# Tuning a minibinder against a DUF1330 protein

The starting design is a 93-residue minibinder that rests its second and third helices against a largely helical face of its target, a DUF1330 domain-containing protein from Micrococcales.

Target: MAAYISIDMTPHDPEAIAEYERNVQPILASYGGRVIARDEDPIIAEGRREPRLAVLIRFPDKAAFRRFYESDEYAPWKEFRLRNATEDAIVLEGPDDLAV

Starting design: HLTFDELSALVLSQLIEQNKDNPHVERVARIMRSDIPNVKGVYLDLKNQGDPDFSEEEFLAPHREFLITQFKMLLEYYDHIAKEASGEGAGNQ

Structure prediction before any mutation:
């Protein structure tokens, strides 16, 4: 079962978040993660939140996501992101064939 | 031209030497060495796909920059958490 990370982000410093994304991409990929959607103008179907950036990431499973998220390689970038954006994220299981 | 392995080893060796007085350099080097083989897997997949748009130079230049940025970021991170553990950075600022 694949793991899907749904991210709702409001960057406080868009250039810093661009730097974050650029440098996290090789780390993410090395744990089998793939960005499968990224939208700076998402449709807000319901709710009060208006994220400036929505991202969907697929990992091979929740264990792979957890290894990435708790890795020493990612740790400084996690702190960097937390200083430069407001973010909500959840991780859910889904079929392997939804991601491509 | 340098191979992926030659570039990675050269850049990491230079970063270690330039930061040899940093107390965290050996930990950071171990983290970097453990991750480079995984990044190599991504590189080889792209290289072996036969994509006419794939450029080894276009991959290796960002890889060099990633190694430099990541090494510095890890050094600063471990310096920061060491200061928090000693109470130097524990202020609510």
């Amino acid at each position: 079962m694949a793991a899907y990370i749904s991210i709702d982000m409001t960057p406080h410093d868009p250039e810093a978040i661009a730097e974050y994304e650029r440098n996290v991409q090789p780390i993410l990929a090395s744990y089998g993660g793939r960005v499968i959607a990224r939208d700076e103008d998402p449709i807000i179907a319901e709710g009060r939140r208006e994220p400036r950036l929505a991202v969907l990431i697929r990992f091979p499973d929740k264990a792979a996501f957890r290894r990435f998220y708790e890795s020493d390689e990612y740790a400084p970038w996690k702190e960097f992101r937390l200083r430069n954006a407001t973010e909500d994220a959840i991780v859910l299981e889904g079929p392997d064939d939804l991601a491509v | 031209h340098l191979t992926f392995d030659e570039l990675s080893a050269l850049v990491l060796s230079q970063l270690i030497e330039q930061n040899k007085d940093n107390p965290h350099v050996e930990r950071v080097a171990r983290i970097m060495r453990s991750d480079i083989p995984n990044v190599k897997g991504v590189y080889l997949d792209l290289k072996n796909q036969g994509d006419p748009d794939f450029s080894e130079e276009e991959f290796l230049a960002p890889h060099r920059e990633f190694l430099i940025t990541q090494f510095k970021m890890l050094l600063e991170y471990y310096d920061h958490i060491a200061k928090e553990a000693s109470g130097e950075g524990a202020g609510n600022q």

Helix 2 of the binder lies along target Ala29, Ser30, Asp72 and Glu73. Helix 3 covers a hydrophobic patch formed by target Pro26, Ile27, Pro76, Trp77 and Phe80. All structures and binding outcomes here are computational predictions, and none has been measured.

## Step 1: V39T and F66D

With V39T and F66D, the design ranks far below the start, our first baseline. Binder Val39 only grazes the target, while Phe66 rests on target Pro26 and Ile27. The variant has no reliable predicted pose. A charge against that nonpolar patch is a plausible cause, though the two mutations are not tested separately.

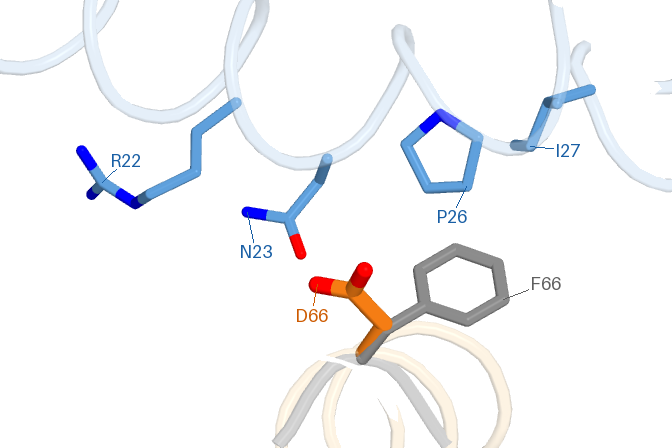
F66D overlaid on the baseline pose near target Pro26 and Ile27, with the old side chain gray, the new one orange and target residues blue. In every panel, a dashed line is a polar contact in that particular model; a bond that most other predictions lack is treated as absent in the text.

## Step 2: N38T

N38T scores below the baseline. Binder Asn38, on helix 2, sits against target Ser30. Threonine is shorter and branches close to the backbone, which may suit this helical site less well, but the variant's placement is too uncertain to tell.

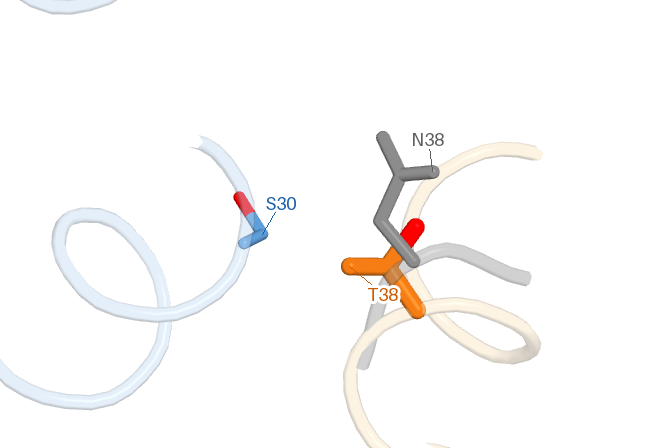
N38T beside target Ser30.

## Step 3: N38Y and Y78F

Pairing N38Y with Y78F gives a design that ranks far lower, with no dependable pose. The first puts a bulky ring beside target Ser30. The second removes the hydroxyl through which binder Tyr78 hydrogen-bonds to target Asp72. Either could be responsible.

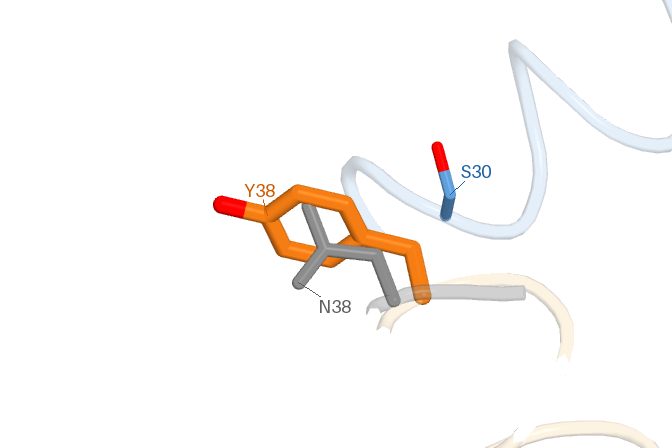
N38Y laid onto the baseline pose next to target Ser30.

## Step 4: T69L and Y77M

T69L and Y77M together are greatly inferior by the score. On helix 3, Thr69 touches target Asn23 and Trp77, while Tyr77 spreads across target Ala75, Pro76 and Glu79. The new complex is uncertain, but leucine may crowd the first site, and flexible methionine may replace a flat ring poorly.

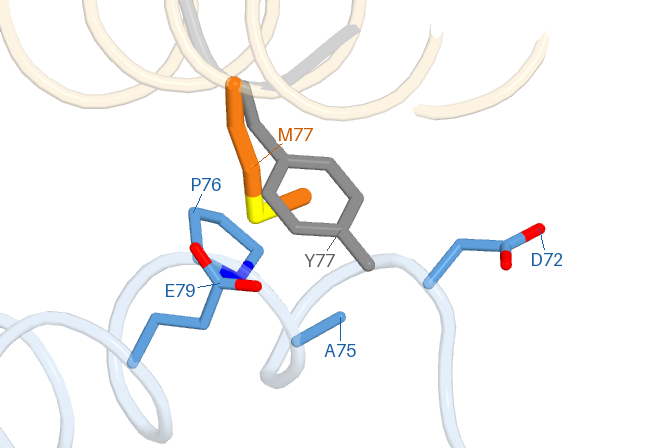
Y77M on the baseline pose, with target Ala75, Pro76 and Glu79.

## Step 5: Y77V

Y77V alone scores far below the baseline and yields no clear binding mode. Aromatic rings often stack well on proline, and valine probably cannot cover target Pro76 and its neighbors as tyrosine does. Loss of the ring could also explain step 4.

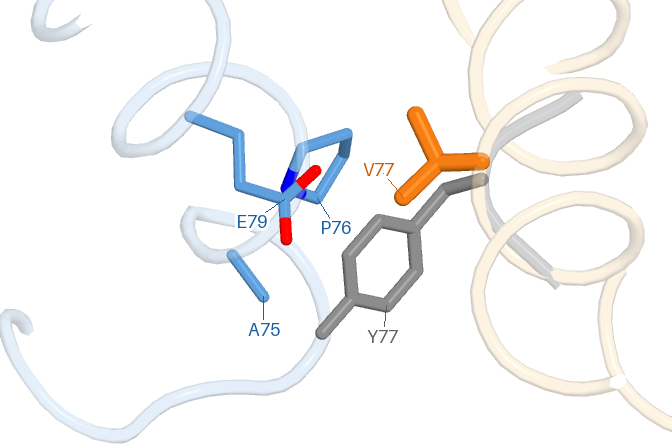
Y77V superimposed on the baseline pose by target Ala75, Pro76 and Glu79.

## Step 6: V42F and F66H

The V42F and F66H variant ranks about level with the baseline, which stays in place. Binder Val42 touches only target Ala29, whereas phenylalanine also reaches Gln25 and Pro26. Binder Val39 settles against Pro26 too. Binder His66 keeps the Pro26 contact and hydrogen-bonds to target Asn23, but gives up Ile27. The gains and losses may cancel.

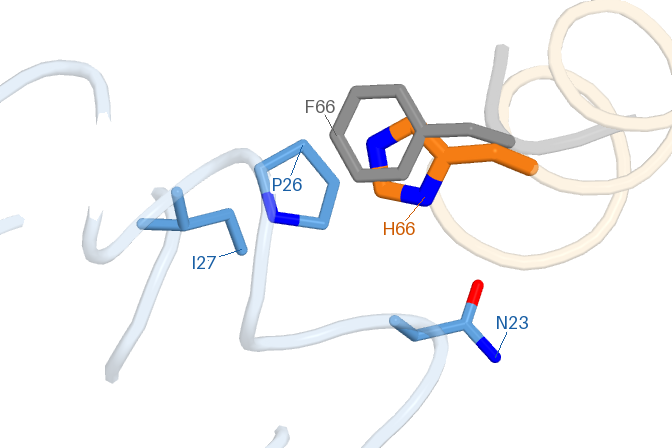
F66H among target Asn23, Pro26 and Ile27.

## Step 7: D35N and L74V

Combining D35N and L74V ranks lower. Binder Asn35 preserves the hydrogen bond to target Ser30 and removes a negative charge near target Glu73, which looks helpful. However, binder Val74 scarcely reaches target Pro76, where leucine makes steady contact. That lost packing may outweigh the electrostatic relief.

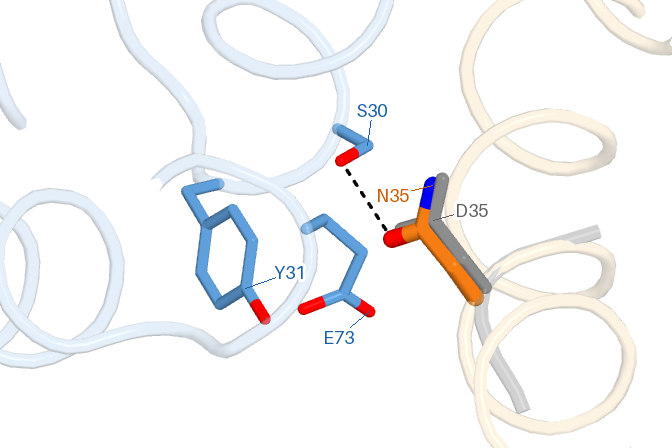
D35N with target Ser30, Tyr31 and Glu73.

## Step 8: D35K and Y77R

D35K with Y77R scores far below the baseline. Positive charges near target Glu73 and Glu79 look complementary, yet no trustworthy pose emerges. The binder again loses its Tyr77 ring, which may be enough to explain the drop, so the effect of the lysine remains unknown.

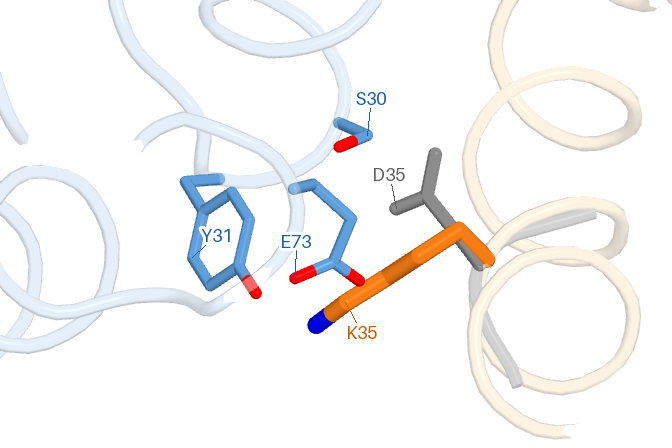
D35K placed on the baseline pose near target Ser30 and Glu73.

## Step 9: L74Y

L74Y ranks far lower, and the binder cannot be placed reliably. Its original Leu74 sits on target Pro76, where tyrosine may be too large. Together with the weak valine contact in step 7, this suggests a space sized for leucine.

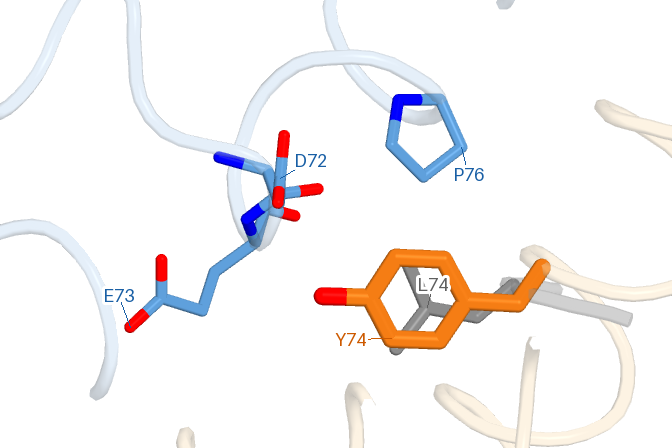
L74Y beside target Asp72, Glu73 and Pro76.

## Step 10: N38Y and M73V

The pair N38Y and M73V is far inferior by the score, with an unresolved pose. Binder Met73 nestles among target Pro76, Trp77 and Phe80, and valine probably lacks the reach to do so. N38Y also features in the poor result of step 3, so the blame cannot be assigned.

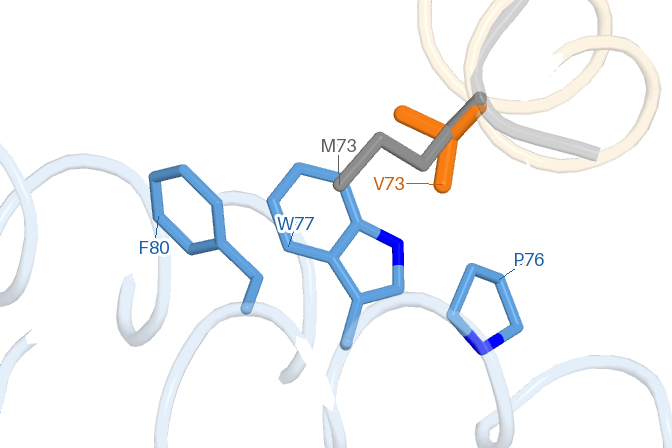
M73V overlaid on the baseline pose by target Pro76, Trp77 and Phe80.

## Step 11: M73S

On its own, M73S scores far below the baseline and leaves no convincing pose. Small, polar serine would leave target Pro76, Trp77 and Phe80 poorly covered. This single mutation suggests that methionine's long, nonpolar side chain is an anchor.

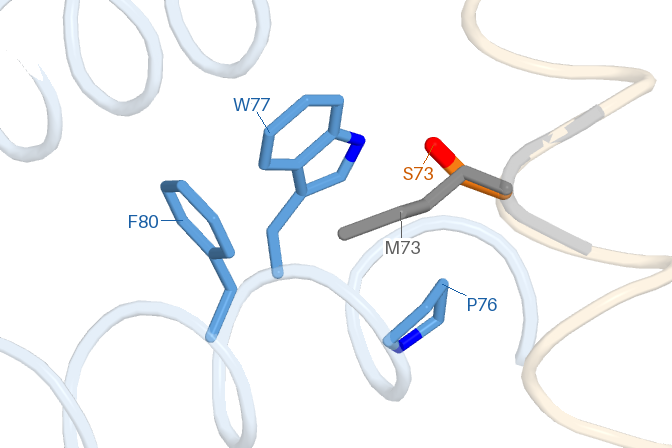
M73S on the baseline pose, facing target Pro76, Trp77 and Phe80.

## Step 12: N38R

N38R ranks higher and becomes the new baseline. Arginine keeps the contact with target Ser30, packs against and hydrogen-bonds to Tyr31, and forms a salt bridge with Glu73. Its advantage probably comes from combining reach with a positive charge, which asparagine, threonine and tyrosine cannot do.

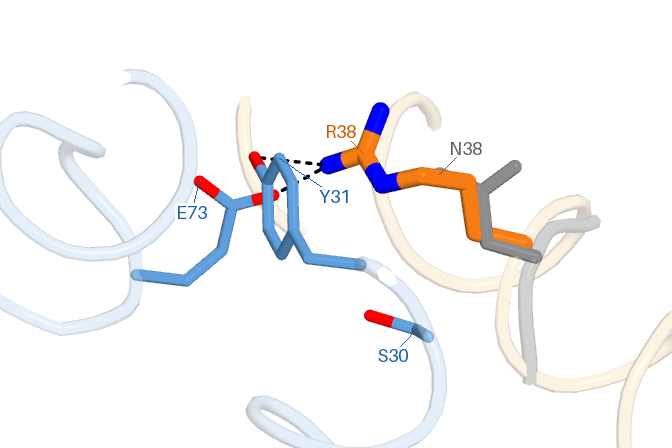
N38R with target Ser30, Tyr31 and Glu73.

## Step 13: T69Y

Adding T69Y sends the design far below the new baseline. Binder Thr69 touches both Asn23 and Trp77 of the target, but tyrosine retains only Asn23. The site seems to have little room, which would also fit the leucine variant in step 4.

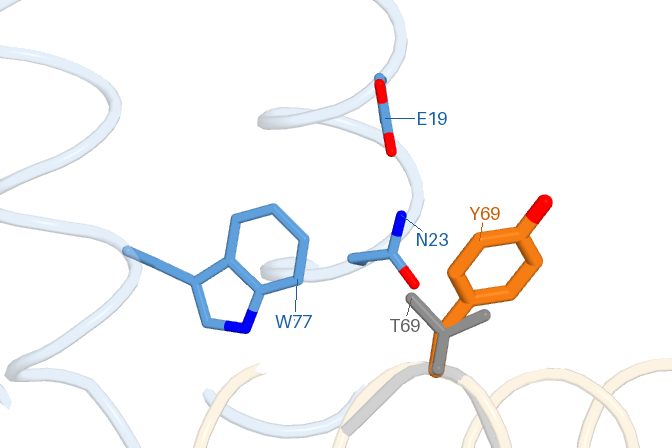
T69Y near target Glu19, Asn23 and Trp77.

## Step 14: R38L and Q70G

R38L plus Q70G ranks far lower, without a credible pose. Leucine cannot keep the salt bridge to target Glu73. Glycine removes the binder Gln70 side chain, which hydrogen-bonds to target Trp77 and the Glu73 backbone, and it may also loosen helix 3.

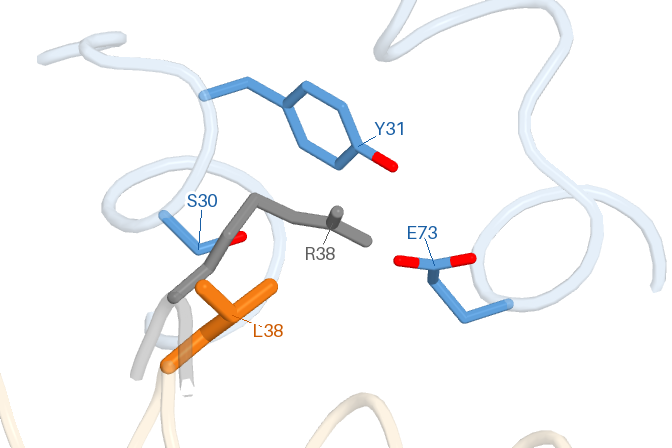
R38L alongside target Ser30, Tyr31 and Glu73.

## Step 15: R38Y and F66L

With R38Y and F66L, the design is far inferior by the score, and its placement is uncertain. Tyrosine removes the charge that pairs with target Glu73, while leucine offers target Pro26 and Ile27 less surface than phenylalanine. Both losses may contribute.

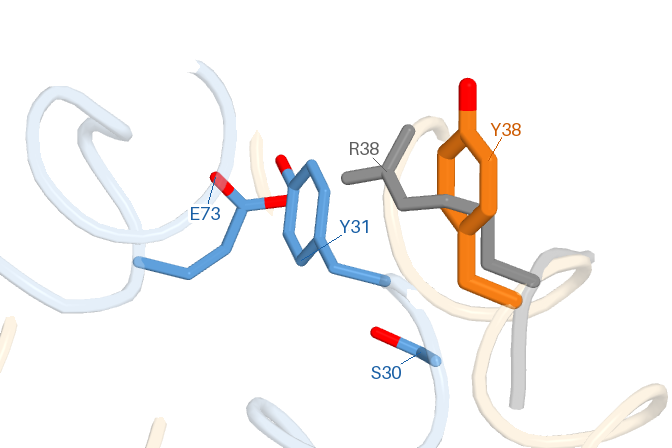
R38Y laid onto the baseline pose near target Ser30, Tyr31 and Glu73.

## Step 16: D35L and H80R

D35L and H80R together score far above the baseline, and both carry forward. By this stage, binder Asp35 has no hydrogen bond to target Ser30 but still sits against the like-charged Glu73. Leucine keeps that contact without the repulsion. Binder His80 only brushes target Glu79, whereas arginine forms a salt bridge with it, despite coming close to the target's positive Arg83. Binder Phe66 also gains a contact with target Asn23. Better charge matching is the likely explanation, though each mutation's share is unknown.

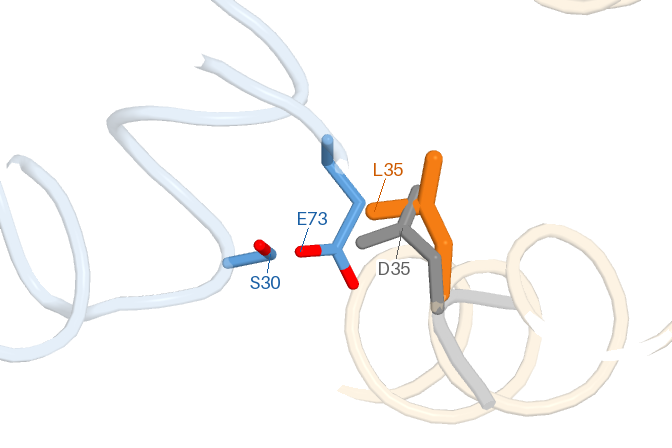
D35L next to target Ser30 and Glu73.

## Step 17: V42W and P62Q

V42W with P62Q is superior by the score, and both are kept. Tryptophan extends valine's contact with target Ala29 to Gln25 and Pro26, much as phenylalanine does in step 6. Elsewhere, binder Val39 meets target Pro26, binder Asp45 forms a salt bridge with target Arg34, and binder Arg80 is no longer close to target Arg83. Binder position 62 makes no steady target contact before or after, but replacing proline could stabilize helix 3, so either mutation may contribute.

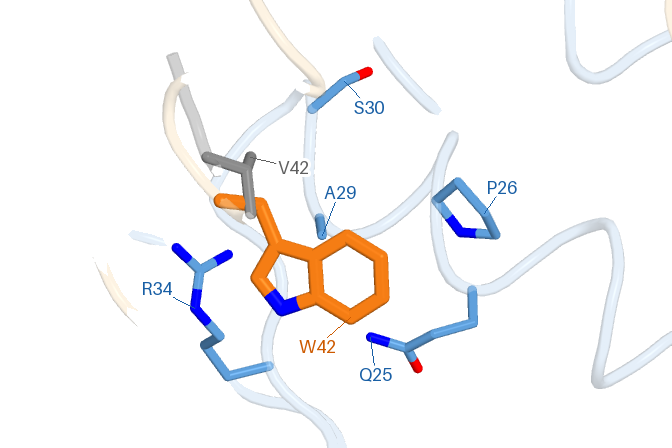
V42W with target Gln25, Pro26, Ala29 and Arg34.

## The best design

The step 17 design is the best overall and ranks far above the start. It carries D35L, N38R, V42W, P62Q and H80R, and its interface is predicted with confidence.

Final design: HLTFDELSALVLSQLIEQNKDNPHVERVARIMRSLIPRVKGWYLDLKNQGDPDFSEEEFLAQHREFLITQFKMLLEYYDRIAKEASGEGAGNQ

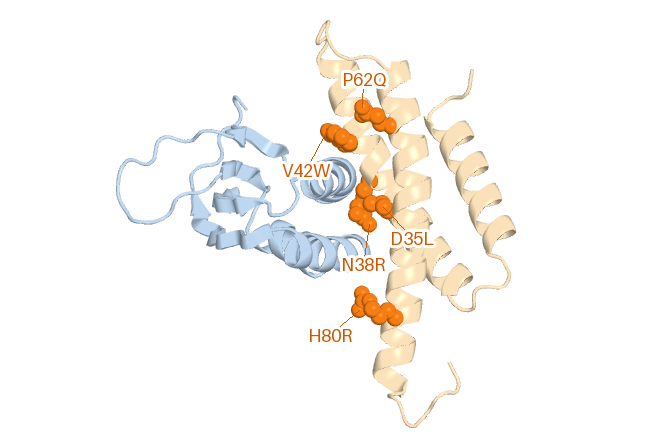
The final complex, with the target pale blue, the binder pale orange and side chains that differ from the start as orange spheres.

## What this target wants

The predictions favor a closely fitted core on binder helix 3. Long, nonpolar Met73, medium-sized Leu74 and aromatic Tyr77 surround target Pro76, while compact Thr69 fits beside target Trp77. Binder Phe66 covers target Pro26 and Ile27, and binder Gln70 and Tyr78 supply hydrogen bonds, although these three are only tested in paired mutations.

Around that core, the predictions favor complementing the target's acidic residues. The clearest case is arginine at binder position 38, facing target Glu73. Paired mutations also support uncharged leucine at 35, arginine at 80 opposite target Glu79, and a large aromatic at 42 alongside glutamine at 62.

The changes to avoid, by these predictions, are shrinking binder positions 73 or 77, putting bulky rings at 69 or 74, and probably placing a charge at 66 or giving up Arg38. Added positive charge appears to pay off when the hydrophobic core stays intact.